# Reading a nanobody interface on Peptidase S1

The target, Peptidase S1 from Desertifilum (possibly a single domain of it): MIQQLWSKSVLAIAIATLSTTPLLAQTANFEGLSLATGFRRASASGNTGGSVSLSTIANTDRYNNFCIGYGGTNPDHIIELQNNFPSLRFRVNTPNEATLVIQGPDGMRCVTSTTMNPNTVLEDTNWPSGSYRVWVGSKDAGDRFRYNLVVQER

The starting nanobody: QVQLVETGGGLVQAGGSLRLSCVASGGTSSIQLTGWFRQAPGKERDFVAGIDIRRGNTYYQDSVKGRFTISRDNAKNTVYLQMNSLKPEDTAVYYCKAELATRDVTYLQELVWGRGTLVTVSS

Predicted complex (target, then binder):
Amino acid sequence: MIQQLWSKSVLAIAIATLSTTPLLAQTANFEGLSLATGFRRASASGNTGGSVSLSTIANTDRYNNFCIGYGGTNPDHIIELQNNFPSLRFRVNTPNEATLVIQGPDGMRCVTSTTMNPNTVLEDTNWPSGSYRVWVGSKDAGDRFRYNLVVQER
Amino acid sequence: QVQLVETGGGLVQAGGSLRLSCVASGGTSSIQLTGWFRQAPGKERDFVAGIDIRRGNTYYQDSVKGRFTISRDNAKNTVYLQMNSLKPEDTAVYYCKAELATRDVTYLQELVWGRGTLVTVSS
């Protein structure tokens, strides 16, 4: 009669029901920003480098601009927008030619430096709140240089 | 004003080749990037390949890598798309697009498109 009791089974059950789900964290190479209405201006420093074509993130942006440059697989910065912003301006301060690739909730925004836009300025309207993944690229694979990414309310 | 004219489209058998040309005229010194897009019937316009006019760096959609080659001849203001190993799914109108250097920081909304050239790949 005692062998039909489940006394052995009771000791094992406390642990078998623990389930853990892995938390996939998005990492960035450099510091991020968290921006609320009224911030006016913020910046984050970084370095270019890497040989991964940024076109692997997207070939074109929401306006069919080319997404070009070279960098790493991880975003360089993650920028949290706490609010919708009517207009924002991004600028890559560096003497070097750079590219900028921004992945947000409403799709891609991409710009490259040119003779008429040497600081790789991107200004657009209608930025929904959410998480923005930012790559600052070089035009030649493996080029390493410093930059300061500046974000301004416009 | 920059203008783009595509040539070289046509009908080709699967496994065949075509070379598209995009000739730019007008203020061509302002062109920084040139590329090819395609639009199949009932679909949105899709990126194919791009080239940085000054630096020569090239960019490809994954589905065409190894089959298509973009190149330039800056003396002729011409960008080429060599299309090899063509498949029926490559059938589309192919558009040339240029991105111009500009001082306008509200995106490069001043993009230039060609009128397109039809490529038909028969099985």
């Amino acid at each position: 009669m005692i062998q039909q009791l489940w006394s052995k089974s009771v000791l094992a059950i406390a642990i078998a029901t623990l389930s853990t789900t892995p938390l996939l964290a998005q990492t960035a190479n450099f510091e991020g920003l968290s921006l609320a209405t009224g911030f006016r201006r913020a910046s984050a420093s970084g370095n270019t480098g890497g040989s991964v074509s940024l076109s692997t993130i997207a070939n074109t942006d929401r306006y069919n601009n080319f997404c070009i440059g070279y960098g790493g697989t991880n975003p360089d910065h993650i920028i949290e927008l706490q609010n919708n912003f009517p207009s924002l301006r991004f600028r890559v301060n560096t003497p070097n030619e750079a590219t900028l690739v921004i992945q947000g909730p409403d799709g891609m925004r991409c710009v490259t430096s040119t003779t008429m836009n040497p600081n790789t300025v991107l200004e657009d309207t209608n930025w929904p709140s959410g998480s923005y993944r930012v790559w600052v690229g070089s035009k030649d694979a493996g080029d390493r240089f410093r930059y300061n990414l500046v974000v301004q309310e416009r | 004003q920059v203008q783009l004219v595509e040539t070289g489209g046509g009908l080709v058998q699967a496994g065949g080749s075509l070379r598209l040309s995009c000739v730019a005229s007008g203020g061509t010194s302002s062109i920084q990037l040139t590329g090819w897009f395609r639009q199949a019937p009932g679909k949105e316009r899709d990126f194919v390949a791009g080239i940085d006019i000054r630096r020569g760096n090239t960019y490809y959609q994954d589905s065409v890598k190894g089959r298509f080659t973009i190149s330039r001849d800056n003396a002729k203001n011409t960008v080429y798309l060599q299309m090899n190993s063509l498949k029926p799914e490559d059938t589309a109108v192919y558009y040339c697009k240029a991105e111009l250097a500009t001082r306008d920081v509200t995106y490069l909304q001043e993009l230039v498109w060609g009128r397109g050239t039809l490529v038909t790949v028969s099985s």

The site includes a target loop bearing Phe66 and Ile68, a charged patch at Glu97, Lys139 and Asp140, and a region of strands and loops between Arg109 and Asp124. The nanobody meets it with all three CDR loops and part of its framework. Numbering is sequential along each chain, rather than by an antibody scheme.

All structures and binding outcomes here are computed predictions, not measurements. Each candidate adds mutations to the best nanobody so far, the incumbent, and is compared with it.

## 1. Positions 32 and 109

What happens with arginine in place of Gln32 and isoleucine in place of Gln109? Gln32, in CDR1, rests on target Thr114, while Gln109, in CDR3, has no lasting contact.

Predicted binding is sharply reduced, and no reliable complex emerges. Arginine may be repelled by nearby target Lys139, but either mutation could be responsible.

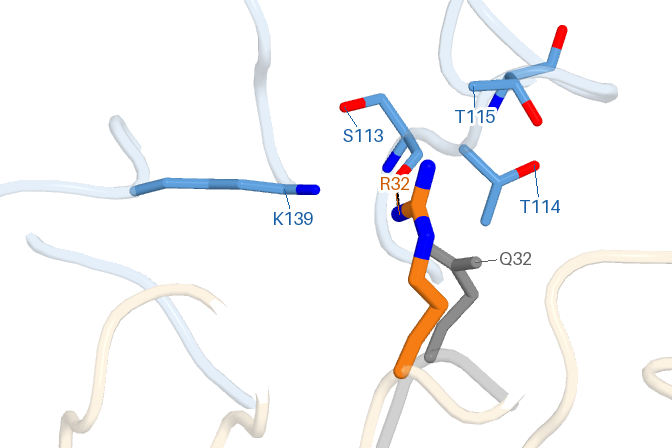
Arginine in place of Gln32 near target Thr114 and Lys139, with the old side chain gray, the new one orange and target residues blue. Throughout, dashed lines are the polar contacts of just the one model drawn; the text follows the consensus of the predictions, so the two can differ.

## 2. Positions 97 and 107

How does CDR3 take phenylalanine in place of Lys97 and leucine in place of Tyr107? Lys97 hydrogen-bonds to the backbone of target Asn64. Tyr107 bonds to target Asp61, Cys110 and Glu123 and packs against neighbors including Tyr63 and Leu122.

Predicted binding is greatly reduced, with no dependable pose. Both new side chains lack hydrogen-bonding groups, which may matter, though their effects cannot be separated.

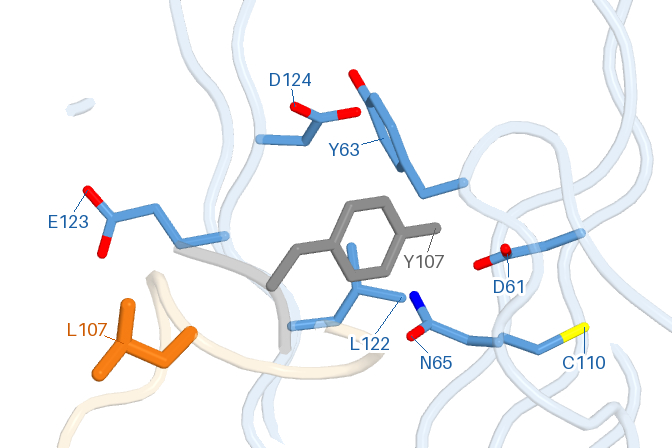
Leucine in place of Tyr107 near target Asp61, Tyr63 and Leu122, with the candidate laid onto the earlier pose.

## 3. Positions 52 and 99

What follows from isoleucine in place of Asp52 and phenylalanine in place of Glu99? Asp52, in CDR2, grazes target Lys139. Glu99, in CDR3, lies against target Asn65 and Phe66 and hydrogen-bonds to the latter's backbone.

Predicted binding is heavily reduced, and the nanobody cannot be placed with confidence. Removing both acids plausibly costs polar interactions that hydrophobic groups cannot replace.

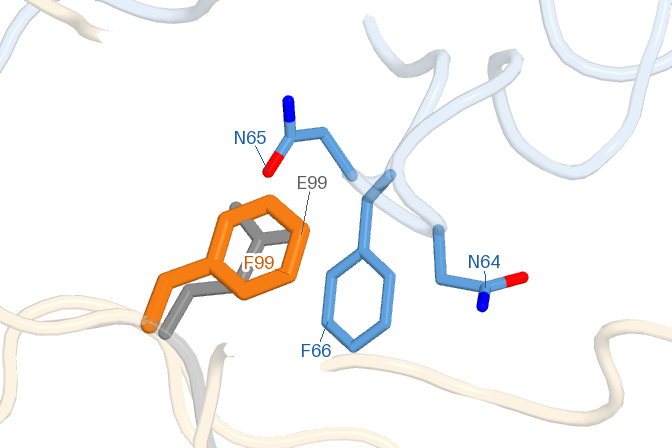
Phenylalanine in place of Glu99 beside target Asn64, Asn65 and Phe66.

## 4. Position 59

What does methionine in place of Tyr59 do? This CDR2 tyrosine leans on target Ile68.

Predicted binding is improved, making this the incumbent. Met59 touches target Ser55 and Phe66 as well as Ile68, suggesting that a flexible chain follows this surface better than a rigid ring. The gain comes even though the binder's Arg54 moves away from target Glu97 and Lys139, and its Arg103 leaves target Met116.

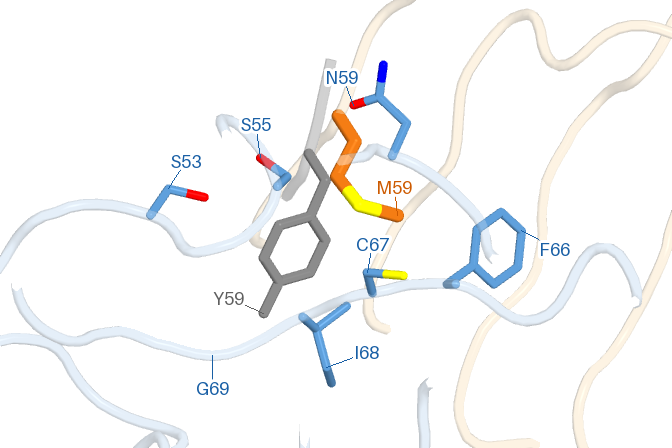
Methionine in place of Tyr59 among target Ser55, Phe66 and Ile68.

## 5. Positions 107 and 108

How about methionine in place of Tyr107 with proline in place of Leu108? In the incumbent, Tyr107 packs against target Tyr63, Asn65, Leu122 and Asp124, while Leu108 has no consistent partner.

Predicted binding is improved, and both mutations carry forward. Their contacts hardly explain it: Met107 holds none steadily in this model, and Pro108 only brushes target Val111, Asn117 and Val121. The binder's Arg54 regains its salt bridge to target Glu97, so a subtle repositioning may contribute.

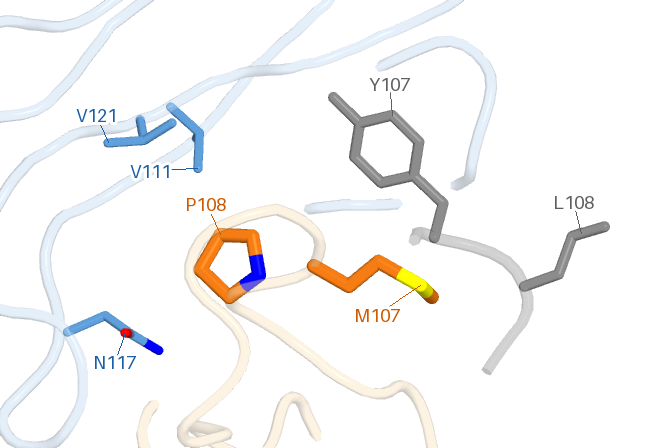
Methionine in place of Tyr107 and proline in place of Leu108, with target Val111, Asn117 and Val121 and the old binder laid onto the new pose.

## 6. Positions 35 and 50

What comes of serine in place of Gly35 and isoleucine in place of Gly50? These glycines, in CDR1 and CDR2, each lightly touch target Phe66.

Predicted binding is severely reduced, with no convincing pose. The glycines probably leave room for the target's ring, which an added side chain could crowd.

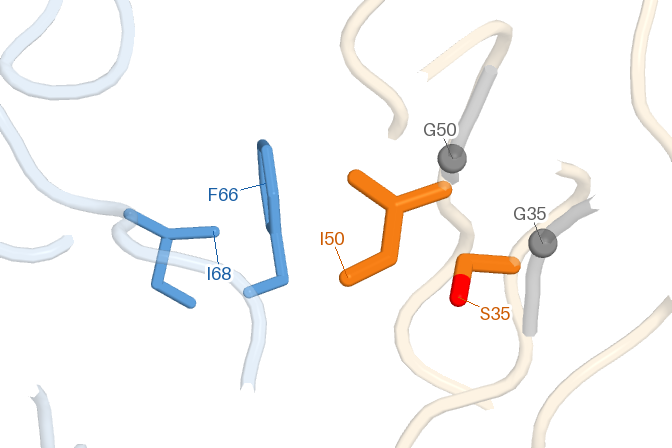
Isoleucine in place of Gly50 and serine in place of Gly35 near target Phe66 and Ile68.

## 7. Positions 30 and 102

What is the effect of aspartate in place of Ser30 and valine in place of Thr102? Ser30, in CDR1, has no regular contact, and Thr102, in CDR3, skims target Thr114, Met116 and Asn117.

Predicted binding is much reduced. Asp30 grazes target Met116, while Val102 stays near target Thr114 and Asn117. Such small contact changes do not account for the loss.

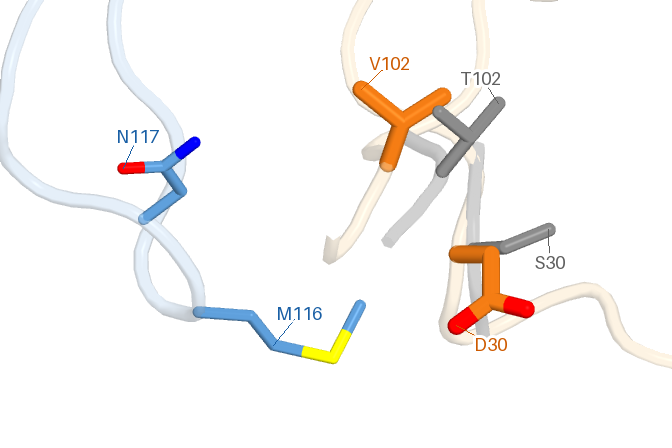
Valine in place of Thr102 and aspartate in place of Ser30, with target Met116 and Asn117.

## 8. Position 33

What changes with alanine in place of Leu33? This CDR1 leucine sits against target Phe66 and Ile68.

Predicted binding is sharply reduced. Ala33 keeps Phe66 but loses Ile68, and the pose shifts. Leucine's reach across this hydrophobic pair probably helps anchor the nanobody.

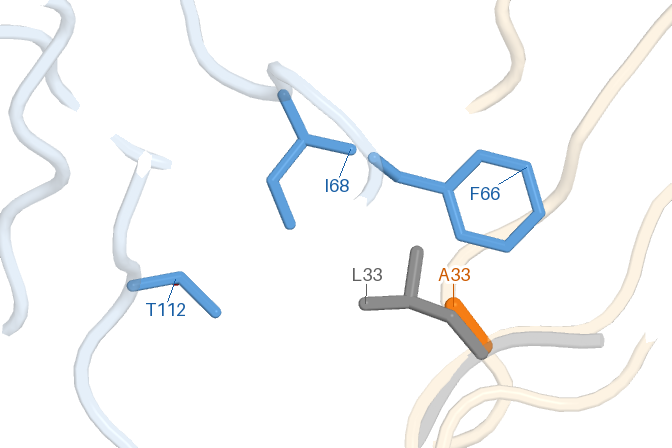
Alanine in place of Leu33 near target Phe66, Ile68 and Thr112.

## 9. Position 108

Does alanine in place of Pro108 make a difference? The proline makes glancing contact with target Val111, Asn117 and Val121.

Predicted binding is essentially unchanged, so proline stays. Ala108 has no persistent contact, while the binder's Met107 picks up target Arg109. Proline's rigidity therefore seems unnecessary for the earlier gain.

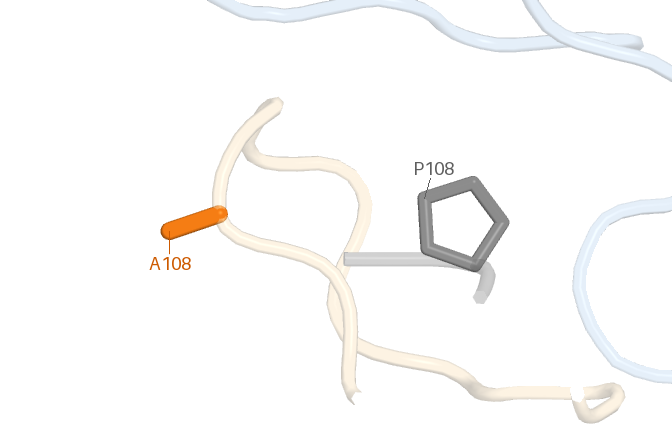
Alanine in place of Pro108, with the old binder laid onto the new pose and no target residue close enough to draw.

## 10. Positions 35 and 102

What results from isoleucine in place of Gly35 and glutamine in place of Thr102? Gly35 just reaches target Phe66, and Thr102 skirts target Thr114, Met116 and Asn117.

Predicted binding is greatly reduced, and no trustworthy pose forms. Crowding at Phe66 would fit candidate 6, but Thr102 was also changed in candidate 7, so both positions remain suspect.

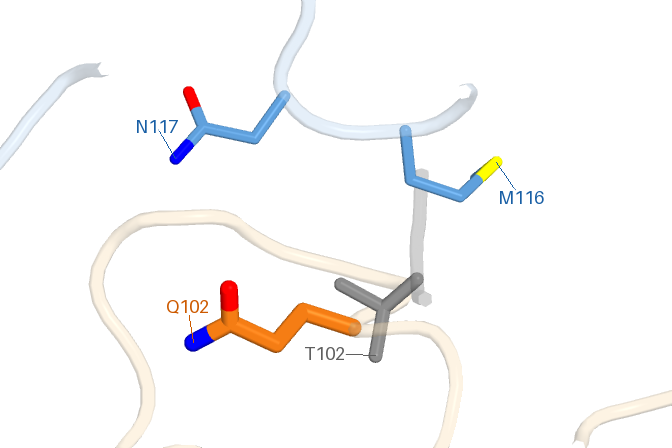
Glutamine in place of Thr102 beside target Met116 and Asn117.

## 11. Position 32

How does the nanobody fare with tyrosine in place of Gln32? The glutamine still lies on target Thr114.

Predicted binding is improved, and Tyr32 joins the incumbent. Its partner remains Thr114, so the likely benefit is a broad ring covering that residue more fully.

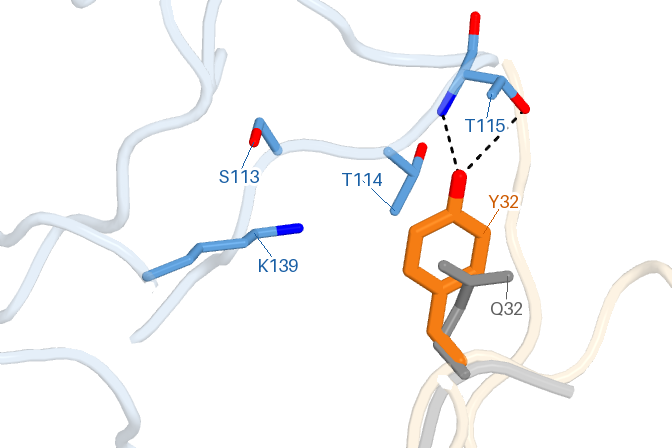
Tyrosine in place of Gln32 beside target Ser113, Thr114 and Thr115.

## 12. Position 32

What about phenylalanine in place of Tyr32, the ring resting on target Thr114?

Predicted binding is about unchanged, and tyrosine is kept. Phe32 packs on target Thr112 and Thr114, while CDR3 trades some contacts for others around target Leu122 and Glu123. Tyrosine's hydroxyl appears dispensable.

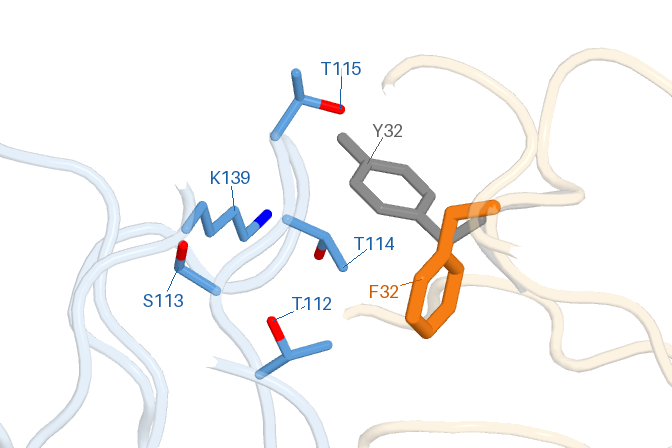
Phenylalanine in place of Tyr32 near target Thr112 and Thr114.

## 13. Positions 59 and 103

Where do leucine in place of Met59 and isoleucine in place of Arg103 lead? Met59 now packs against target Ser55, Asn59 and Phe66, and Arg103, in CDR3, against target Met116.

Predicted binding is heavily reduced. Leu59 touches target Phe66 and Ile68, and Ile103 merely grazes target Asn117. The binder's Asn57 and Val105 also lose backbone bonds to target Lys139 and Glu123, respectively. The shorter, branched chains may fit less well, though neither is tested alone.

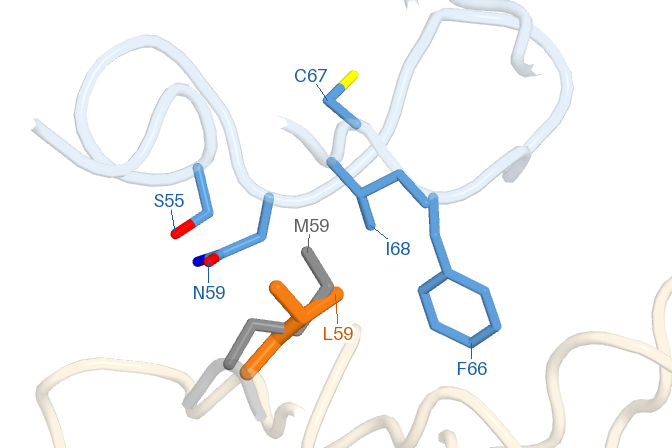
Leucine in place of Met59 among target Ser55, Asn59, Phe66 and Ile68.

## 14. Position 57

What does serine in place of Asn57 bring? This CDR2 asparagine packs on target Tyr70 and hydrogen-bonds to it and to the backbone of target Lys139.

Predicted binding is roughly unchanged, and the incumbent stands. Ser57 only brushes Tyr70. The lost bonds apparently add little, perhaps because water can replace them.

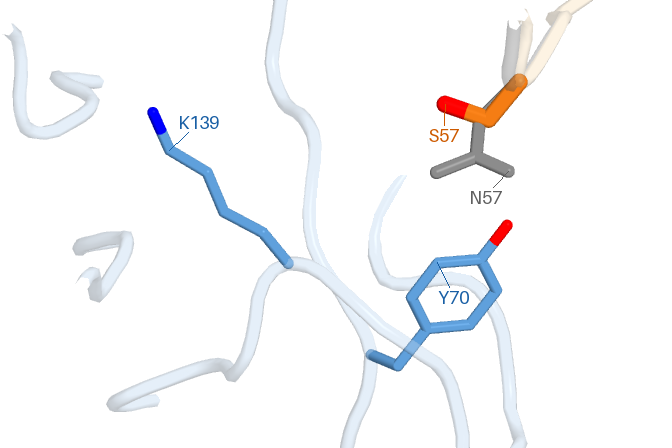
Serine in place of Asn57 near target Tyr70 and Lys139.

## 15. Position 32

How does asparagine in place of Tyr32 compare, given that the tyrosine packs on target Thr114?

Predicted binding is reduced, so tyrosine remains. Asn32 still touches Thr114, but a small amide presumably covers less of it, consistent with both rings doing better.

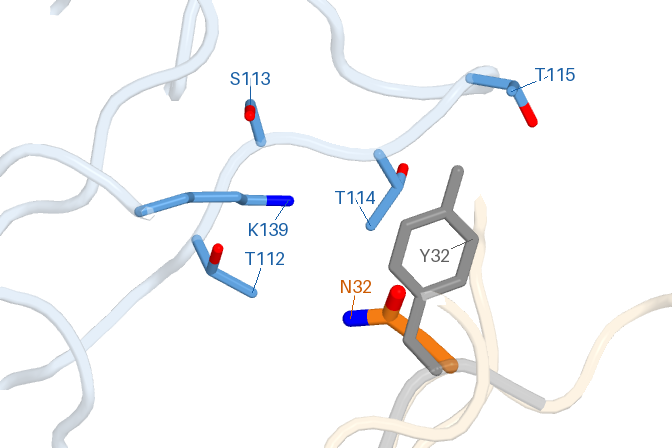
Asparagine in place of Tyr32 near target Thr112 and Thr114.

## 16. Positions 33 and 105

What happens with tyrosine in place of Leu33 and aspartate in place of Val105? Leu33 contacts target Phe66 and Ile68. Val105, in CDR3, packs on target Val121 and pairs its backbone with that of target Glu123.

Predicted binding is severely reduced. Tyr33 keeps the same partners, and Asp105 retains Val121 and bonds to target Asn117 and Asn119. However, binder positions 105 and 107 both lose their backbone pairing with Glu123. Charge repulsion there, or excess bulk at position 33, could be the cause.

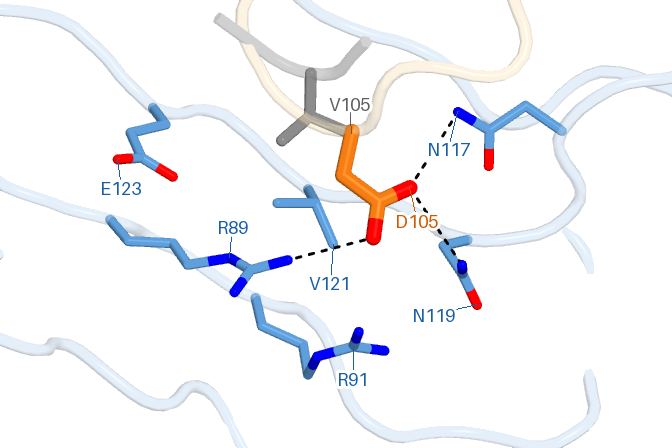
Aspartate in place of Val105 near target Asn117, Asn119, Val121 and Glu123.

## What this target asks of a binder

The best design is candidate 11: QVQLVETGGGLVQAGGSLRLSCVASGGTSSIYLTGWFRQAPGKERDFVAGIDIRRGNTMYQDSVKGRFTISRDNAKNTVYLQMNSLKPEDTAVYYCKAELATRDVTMPQELVWGRGTLVTVSS

It carries Tyr32, Met59, Met107 and Pro108, and its predicted binding is greatly improved over the start. In its confidently modelled interface, Met107 does pack against target Tyr63, Arg109, Leu122 and Asp124.

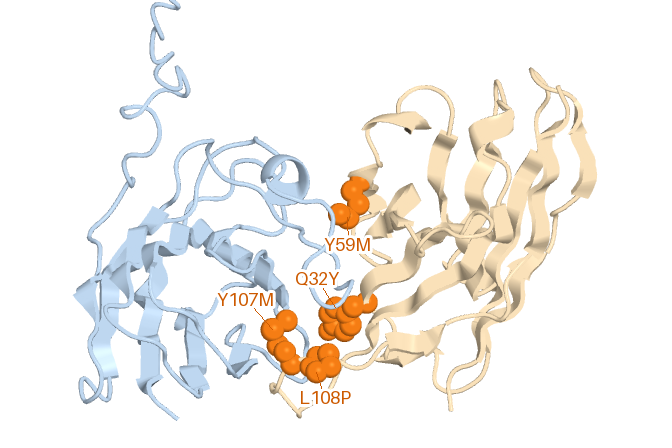
The final complex, with the target pale blue, the binder pale orange and side chains that differ from the start as orange spheres.

The predictions favor a hydrophobic cradle for target Phe66, built from the binder's Leu33, Phe37, Phe47 and a flexible Met59. They also favor an aromatic ring at binder position 32 over target Thr114, and Met107 followed by proline or alanine. Asparagine and serine serve about equally at binder position 57.

The modelled polar anchors are the binder's Arg54 and Arg55 at the target's Glu97 and Asp140 patch, its Lys97 and Glu99 on the backbone of target Asn64 and Phe66, and its Val105 and Met107 backbone along target Glu123. None of these is tested in isolation.

The predictions argue most directly against shrinking the binder's Leu33 or putting a small amide at position 32. On the weaker evidence of paired mutations, they also discourage filling the space at its Gly35 and Gly50, making Lys97 or Glu99 hydrophobic, replacing Thr102, and placing an acid at position 105.